# A helical minibinder against the loops and strands of human Hikeshi

How do you hold on to a surface where greasy side chains, acidic groups and exposed backbone all lie close together? That was the problem posed by this site on human Hikeshi. Nonpolar groups gain from being covered, but polar groups give up water when a partner arrives, and they generally need something in return.

The target sequence: MFGCLVAGRLVQTAAQQVAEDKFVFDLPDYESINHVVVFMLGTIPFPEGMGGSVYFSYPDSNGMPVWQLLGFVTNGKPSAIFKISGLKSGEGSQHPFGAMNIVRTPSVAQIGISVELLDSMAQQTPVGNAAVSSVDSFTQFTQKMLDNFYNFASSFAVSQAQMTPSPSEMFIPANVVLKWYENFQRRLAQNPLFW

The starting binder, 83 residues long: LLEYLAEYIRQALEYVQDIYESAKKRLEQGDVEKALRALQLAYKYAKLALERAQELGLTELIEEAQELIQQIEELMEKIRESQ

The two are predicted to dock like this:
């Protein structure tokens, strides 16, 4: 039903159900994460009149969870990019997950999705500057990530003539990275949810 | 592509099954109102999963969704009759 994407990581599509209407993705090493994409897989929509409230949770200095409302996803806005880099010391939001005993390690944060009535969601206020984009912006964000990855990976490409022999070193020809990049762009343009 | 879509429908039906089992536990504890809300949510998702499985012609998933819908309907009817 839901997906969660962090730049440089594999897409998560198997949310843990923690209640009848609540789903969670784990984010290990969350301190290195600046943005998270939350999206509908597109196979199963929200029921009519319902949508998803999206929360971010991190452990405080005592290991207790602090939950913050990031924003929403709906059938009309099925994806959103959230900035979480500024939220790791913020004040908690009112949230539906607080009654649960969720045991977490100090380095693991969570993205929570609560399936709720649209009228109930309209009364909630996200933490400031968390929501970044719409569906169109997801495609633009993904394209920018791919451009960044290509530029980064290409900066490590070296010619064989410039290398000293070392059995522990591995190299990727730059044209392989370009070919992967072009193929991925083509597939993404045809179907943004092909993964 | 069809394999990924089938997997996501099966995942949704697994969530529906878990909601159904949770609702039964709530009924055993006497929490009828929460059990009915859970069953209504499970019913809505099961119908959506059935519609998607029918659109894709996924016969096994159609049958699974129909069985879950029937179980949910039967349990909701039992609750209404006991009130």
């Amino acid at each position: 039903m839901f997906g969660c994407l962090v730049a440089g990581r594999l897409v998560q599509t198997a949310a843990q159900q923690v209640a009848e209407d609540k789903f969670v993705f784990d984010l290990p090493d969350y301190e290195s994460i600046n943005h998270v994409v939350v999206f509908m897989l597109g196979t199963i929509p929200f029921p009519e009149g319902m949508g998803g409230s999206v929360y971010f949770s991190y452990p405080d200095s005592n290991g207790m969870p602090v939950w913050q409302l990031l924003g929403f996803v709906t059938n009309g806005k099925p994806s959103a990019i959230f900035k979480i880099s500024g939220l790791k010391s913020g004040e908690g939001s009112q949230h539906p997950f607080g009654a649960m005993n969720i045991v977490r390690t100090p380095s693991v944060a969570q993205i929570g999705i609560s399936v709720e009535l649209l009228d109930s969601m309209a009364q909630q206020t996200p933490v400031g500057n968390a929501a970044v984009s719409s569906v169109d912006s997801f495609t633009q964000f993904t394209q920018k990530m791919l451009d960044n990855f290509y530029n980064f990976a290409s900066s490590f490409a070296v010619s064989q003539a410039q290398m000293t022999p070392s059995p522990s070193e591995m190299f990727i020809p730059a044209n392989v990275v370009l070919k992967w990049y072009e193929n991925f762009q083509r597939r993404l343009a045809q179907n943004p949810l092909f993964w | 592509l069809l394999e990924y879509l089938a997997e996501y429908i099966r995942q949704a039906l697994e969530y529906v099954q878990d909601i159904y089992e949770s609702a039964k536990k709530r009924l055993e504890q006497g929490d009828v109102e929460k059990a009915l809300r859970a069953l209504q949510l499970a019913y809505k998702y099961a119908k959506l999963a059935l519609e998607r499985a029918q659109e894709l012609g996924l016969t096994e998933l159609i049958e699974e969704a129909q069985e879950l819908i029937q179980q949910i309907e039967e349990l909701m009817e039992k609750i209404r009759e006991s009130q």

Every structure and outcome here was computed, with changes in binding judged from predicted complexes and never measured at the bench.

In the starting model, two binder helices lay against the target. At one end they met a loop carrying the target's L41, T43, I44, P45 and P47, and at the other they reached its acidic E20 and D21. Each variant carried one mutation and was compared with the parent sequence, meaning the best design up to that point.

## The start of the first helix

Y8K made no appreciable difference to predicted binding. The binder's tyrosine had rested against the target's L41 and T43, and lysine kept both contacts while adding hydrogen bonds to the side chain and backbone of target T13. Nearby, however, binder I9 lost its contact with T43, and binder Q11 lost its hydrogen bonds to the target backbone at M1 and T13. The gains and losses may have cancelled, and tyrosine stayed.

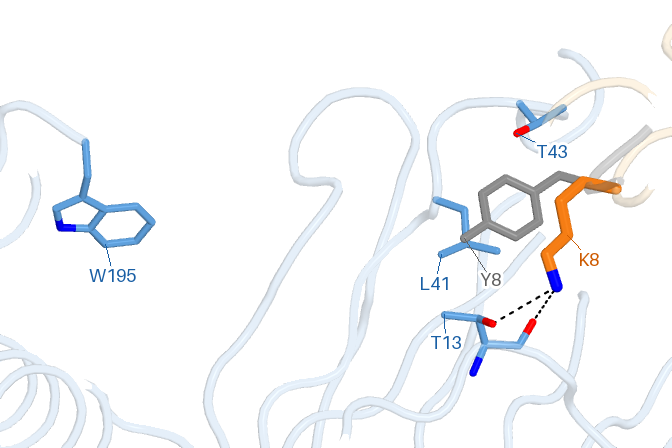
The Y8K mutation, with the old side chain in gray, the new one in orange, and target residues T13, L41, T43 and W195 in blue. The close-ups each come from a single predicted structure, whose polar contacts are dashed; only those that persist from model to model count as bonds in the text.

L2V outperformed the parent sequence in silico and was carried forward. Neither leucine nor the smaller valine made a lasting contact with the target from this position near the binder's N-terminus, so the contacts did not explain the improvement.

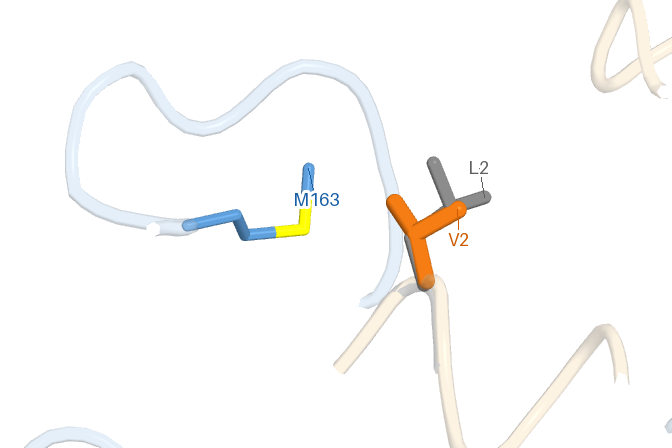
L2V with target M163, the old binder superimposed on the new pose.

## The alanines facing the target

With A12G, the binder was predicted to bind far more weakly. Alanine in the first helix had set its methyl group against target I44, whereas the glycine variant could not be placed reliably on the target. Glycine both removes that methyl and makes a helix more costly to form, and either effect could have contributed. Alanine was retained.

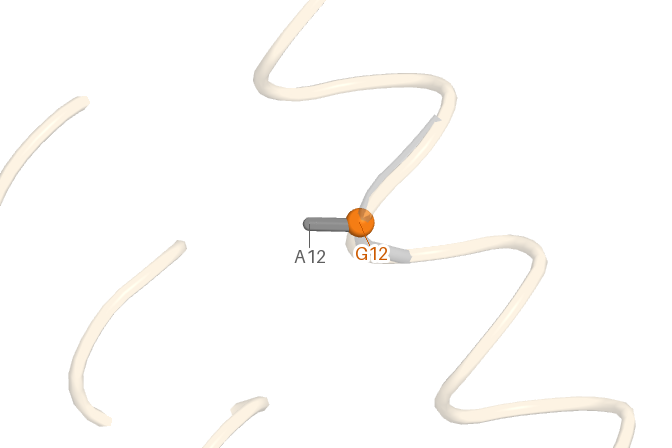
A12G, with the old binder laid over the new pose.

A38E, in the second helix, underperformed in silico by a wide margin. The alanine had sat against target E20, and with glutamate there was no trustworthy model of the complex. Consider what this mutation asked of the site: a larger, negatively charged side chain had to fit beside another carboxylate. Crowding and repulsion were both plausible causes, and the parent sequence stood.

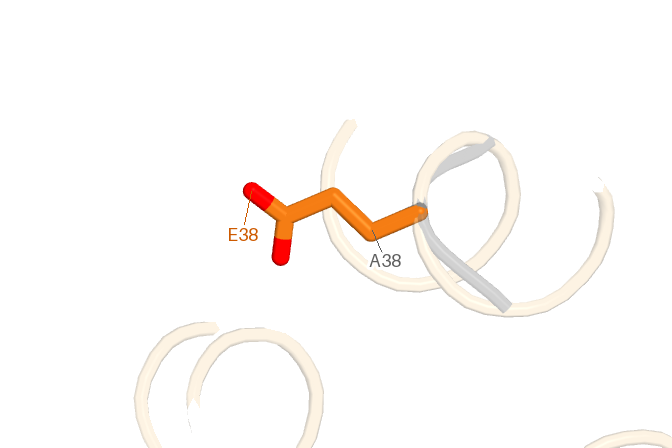
A38E, shown with the old binder aligned to the new pose.

## Along the target's strand and loops

D18Y was predicted to boost binding greatly. Aspartate at this position in the first helix had only grazed target Q17. Tyrosine lay against Q17 and A19 and formed a hydrogen bond to the backbone of V18, all in one target strand. The ring probably covered surface that the short aspartate could not reach, and removing a negative charge near target E20 may also have helped. This variant became the parent sequence.

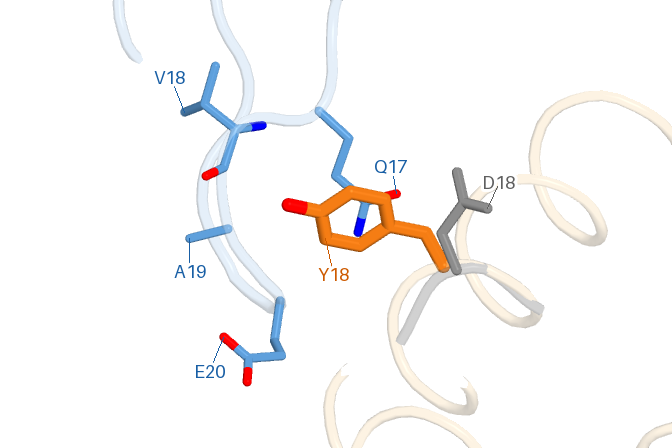
D18Y beside target residues Q17, V18, A19 and E20.

On the second helix, Y45E was predicted to diminish binding sharply and was set aside. The binder's tyrosine had nestled among the target's M1, I44 and P47, while the glutamate variant had no dependable bound arrangement. Those neighbors are all nonpolar, so they probably offered little compensation for stripping water from a carboxylate.

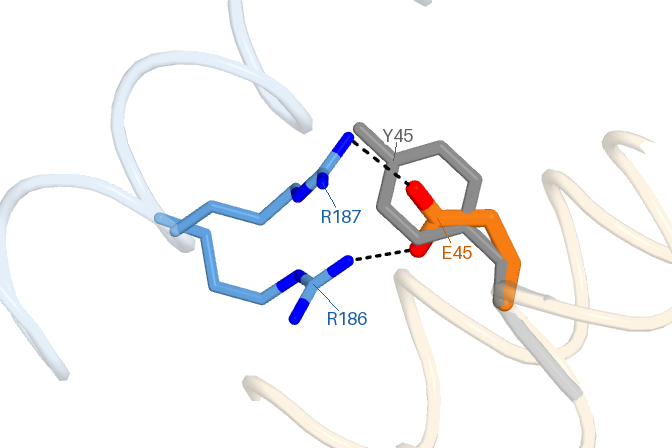
Y45E with target R186 and R187, the old binder overlaid on the new pose.

R26G, back on the first helix, heavily underperformed the parent sequence in silico. Arginine had formed a salt bridge with target E20, and without it the binder's placement became uncertain. Losing that charge pair was a likely cause, although glycine could also have loosened the helix, and this variant did not separate the two effects. Arginine stayed.

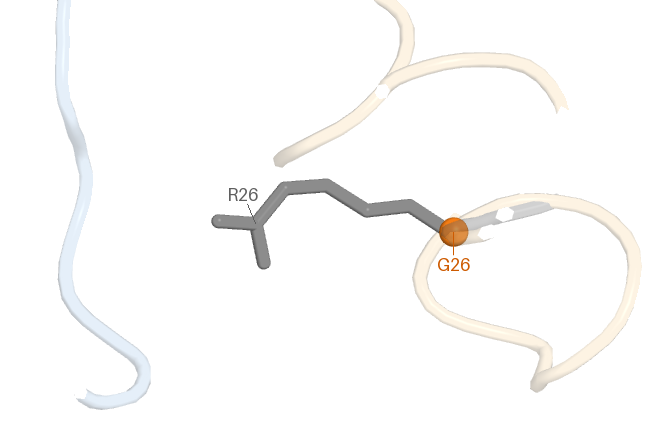
R26G, with the old binder superimposed on the new pose.

The Y45W variant was predicted to bind more tightly, and it became the parent sequence. Like tyrosine, tryptophan touched the target's M1 and P47. It gave up I44 but reached target F23 and V115, and it made a hydrogen bond to the backbone of target P45. Binder Y15 also gained a backbone hydrogen bond to target Q17. An indole offers a broad nonpolar face with an NH on its edge, which seemed to suit a greasy patch bordered by backbone.

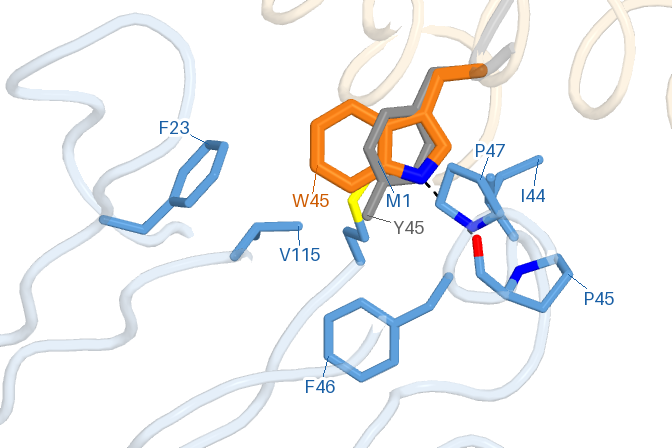
Y45W among target M1, F23, I44, P45, F46, P47 and V115, with the old binder aligned to the new pose.

Farther along the second helix, R52T was predicted to bind much more weakly and was dropped. Arginine had lain against target T43 and I44 and hydrogen-bonded to the T43 backbone. No reliable complex emerged with threonine, whose short, branched side chain may have been unable to span the distance to that loop.

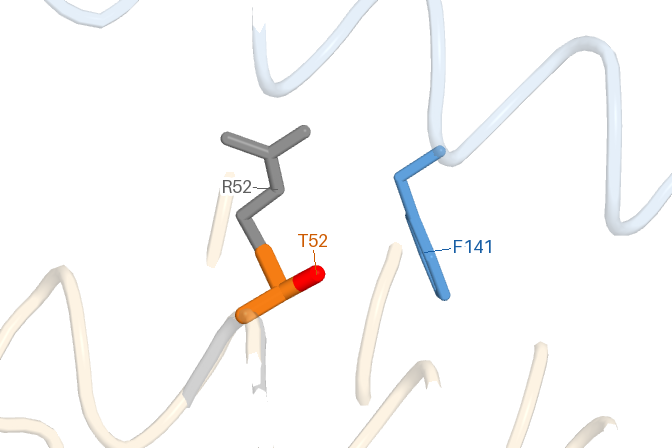
R52T with target F141, the old binder laid over the new pose.

## The binder's N-terminus

L1A performed about the same as the parent sequence in silico and was not kept. The binder's first residue had made no persistent target contact as leucine, and as alanine it only brushed target M170. Binder E3 picked up contact with target S168, including a hydrogen bond to its backbone, without evident benefit.

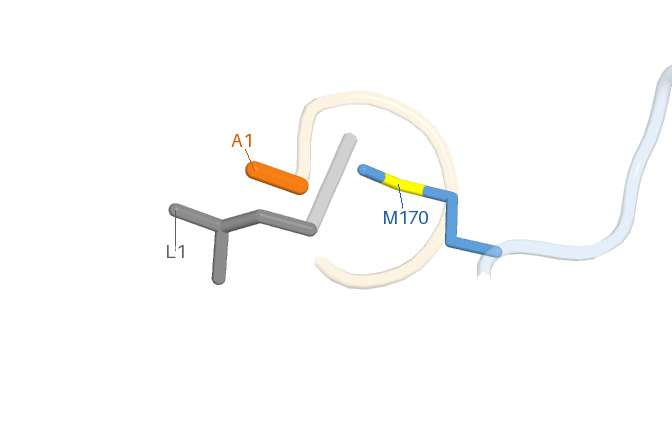
L1A and target residue M170.

L1T left predicted binding essentially unchanged, so leucine remained. Neither side chain engaged the target consistently, as one might expect at the end of a chain.

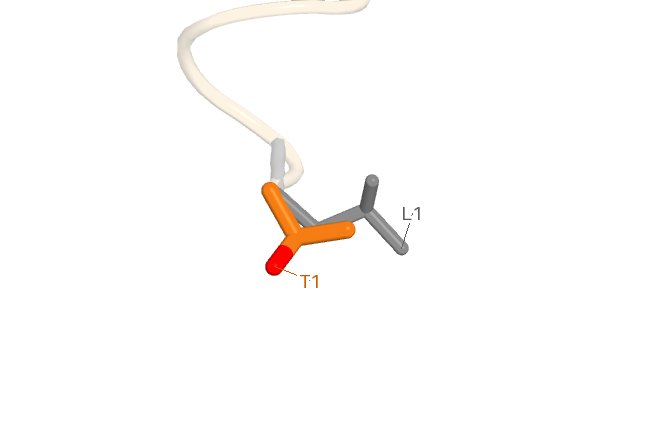
The L1T mutation in close-up.

L1S slightly outperformed the parent sequence in silico and was adopted. Serine held no stable contact with the target, just as leucine had held none. It can cap the start of a helix, but so can threonine, which had made no difference. The small gain therefore remained unexplained.

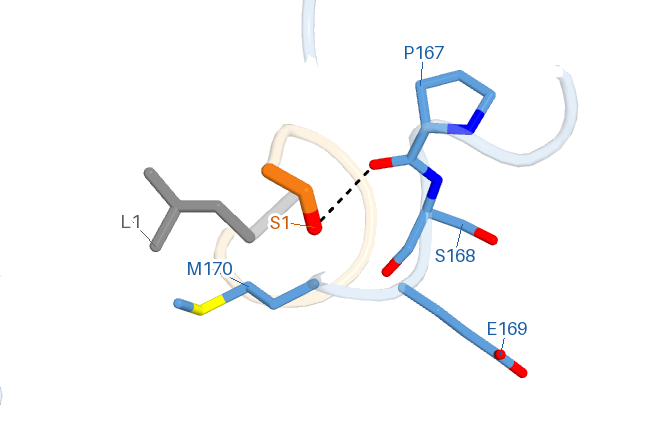
L1S with target residues P167, S168, E169 and M170.

## The second helix against the target's loop

R52H was predicted to diminish binding. In the current parent sequence, arginine's only steady contact was with target I44. Histidine kept that contact and made a hydrogen bond to the backbone of target T43, while binder S1 and Y4 gained contacts around target S155 and F156. But binder Y15 lost its backbone hydrogen bond to target Q17, and binder L41 lost contact with target M50. Notice that new hydrogen bonds did not guarantee a better result: the shorter side chain may have shifted the binder at a cost elsewhere. Arginine was retained.

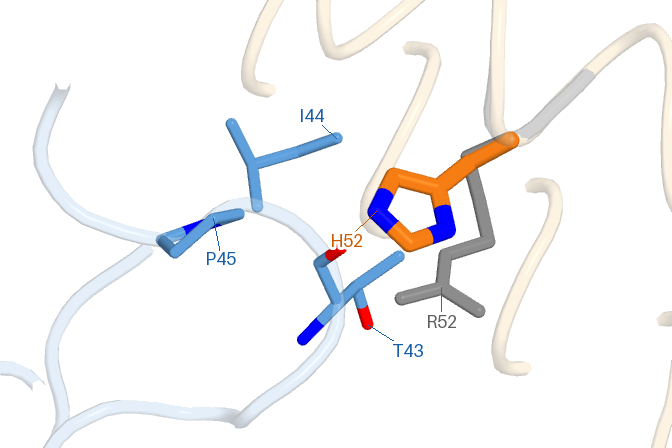
R52H beside target T43, I44 and P45, with the old binder overlaid on the new pose.

W45M underperformed in silico, leaving tryptophan in place. Methionine only skimmed the target's M1, I44 and P47, and it lacked the indole's contacts with F23 and V115 and its hydrogen bond to P45. Binder Y8 and L48 gained some contacts, but binder I9 lost target T43, and Y15 lost both target M1 and the backbone hydrogen bond to Q17. Being nonpolar was apparently not enough to replace a broad, rigid ring.

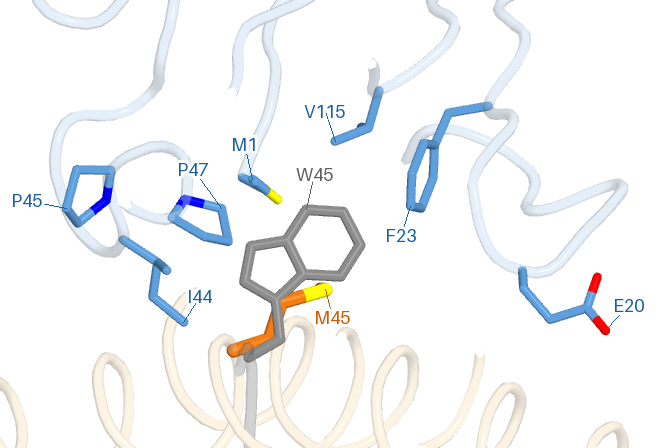
W45M among target residues M1, E20, F23, I44, P45, P47 and V115.

## The interface as a whole

The best design combined L1S, L2V, D18Y and Y45W. It was predicted to bind far more tightly than the starting binder, and its interface was modelled with confidence.

Its sequence: SVEYLAEYIRQALEYVQYIYESAKKRLEQGDVEKALRALQLAYKWAKLALERAQELGLTELIEEAQELIQQIEELMEKIRESQ

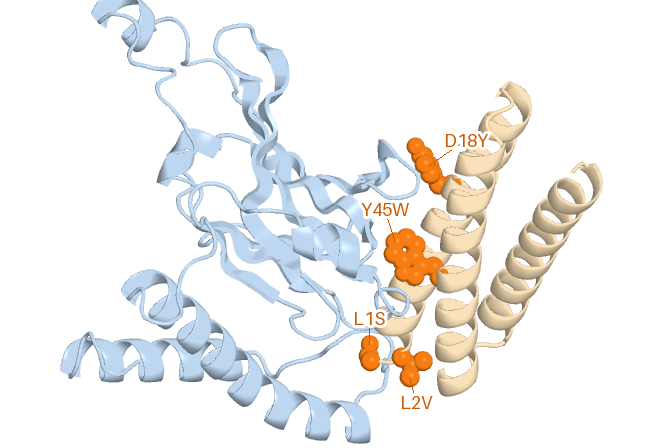
The final complex, with the target in pale blue, the binder in pale orange and the side chains that differ from the start as orange spheres.

So what did this target want from a binder? The predictions favored large aromatic side chains at two binder positions. Tyrosine at 18 covered target Q17 and A19, although its hydrogen bond to V18 did not persist in the final model. At 45, tryptophan was preferred over tyrosine and methionine for the patch formed by target M1, F23, P47 and V115. Binder Q11 and Y15 also held the target's backbone, but neither was varied.

Around those rings, the predictions favored arginine at binder position 26, paired with target E20, and at 52, reaching target I44. They favored keeping alanine at 12 and 38, where the helices came close to the target. Position 8 accepted lysine as readily as tyrosine, and the preferences for serine at 1 and valine at 2 had no explanation in the contacts. The choices to avoid, by these predictions, were glycine at 12 or 26, a shorter side chain at 52, and a negative charge either at 38, beside the target's E20, or at 45, against its nonpolar patch.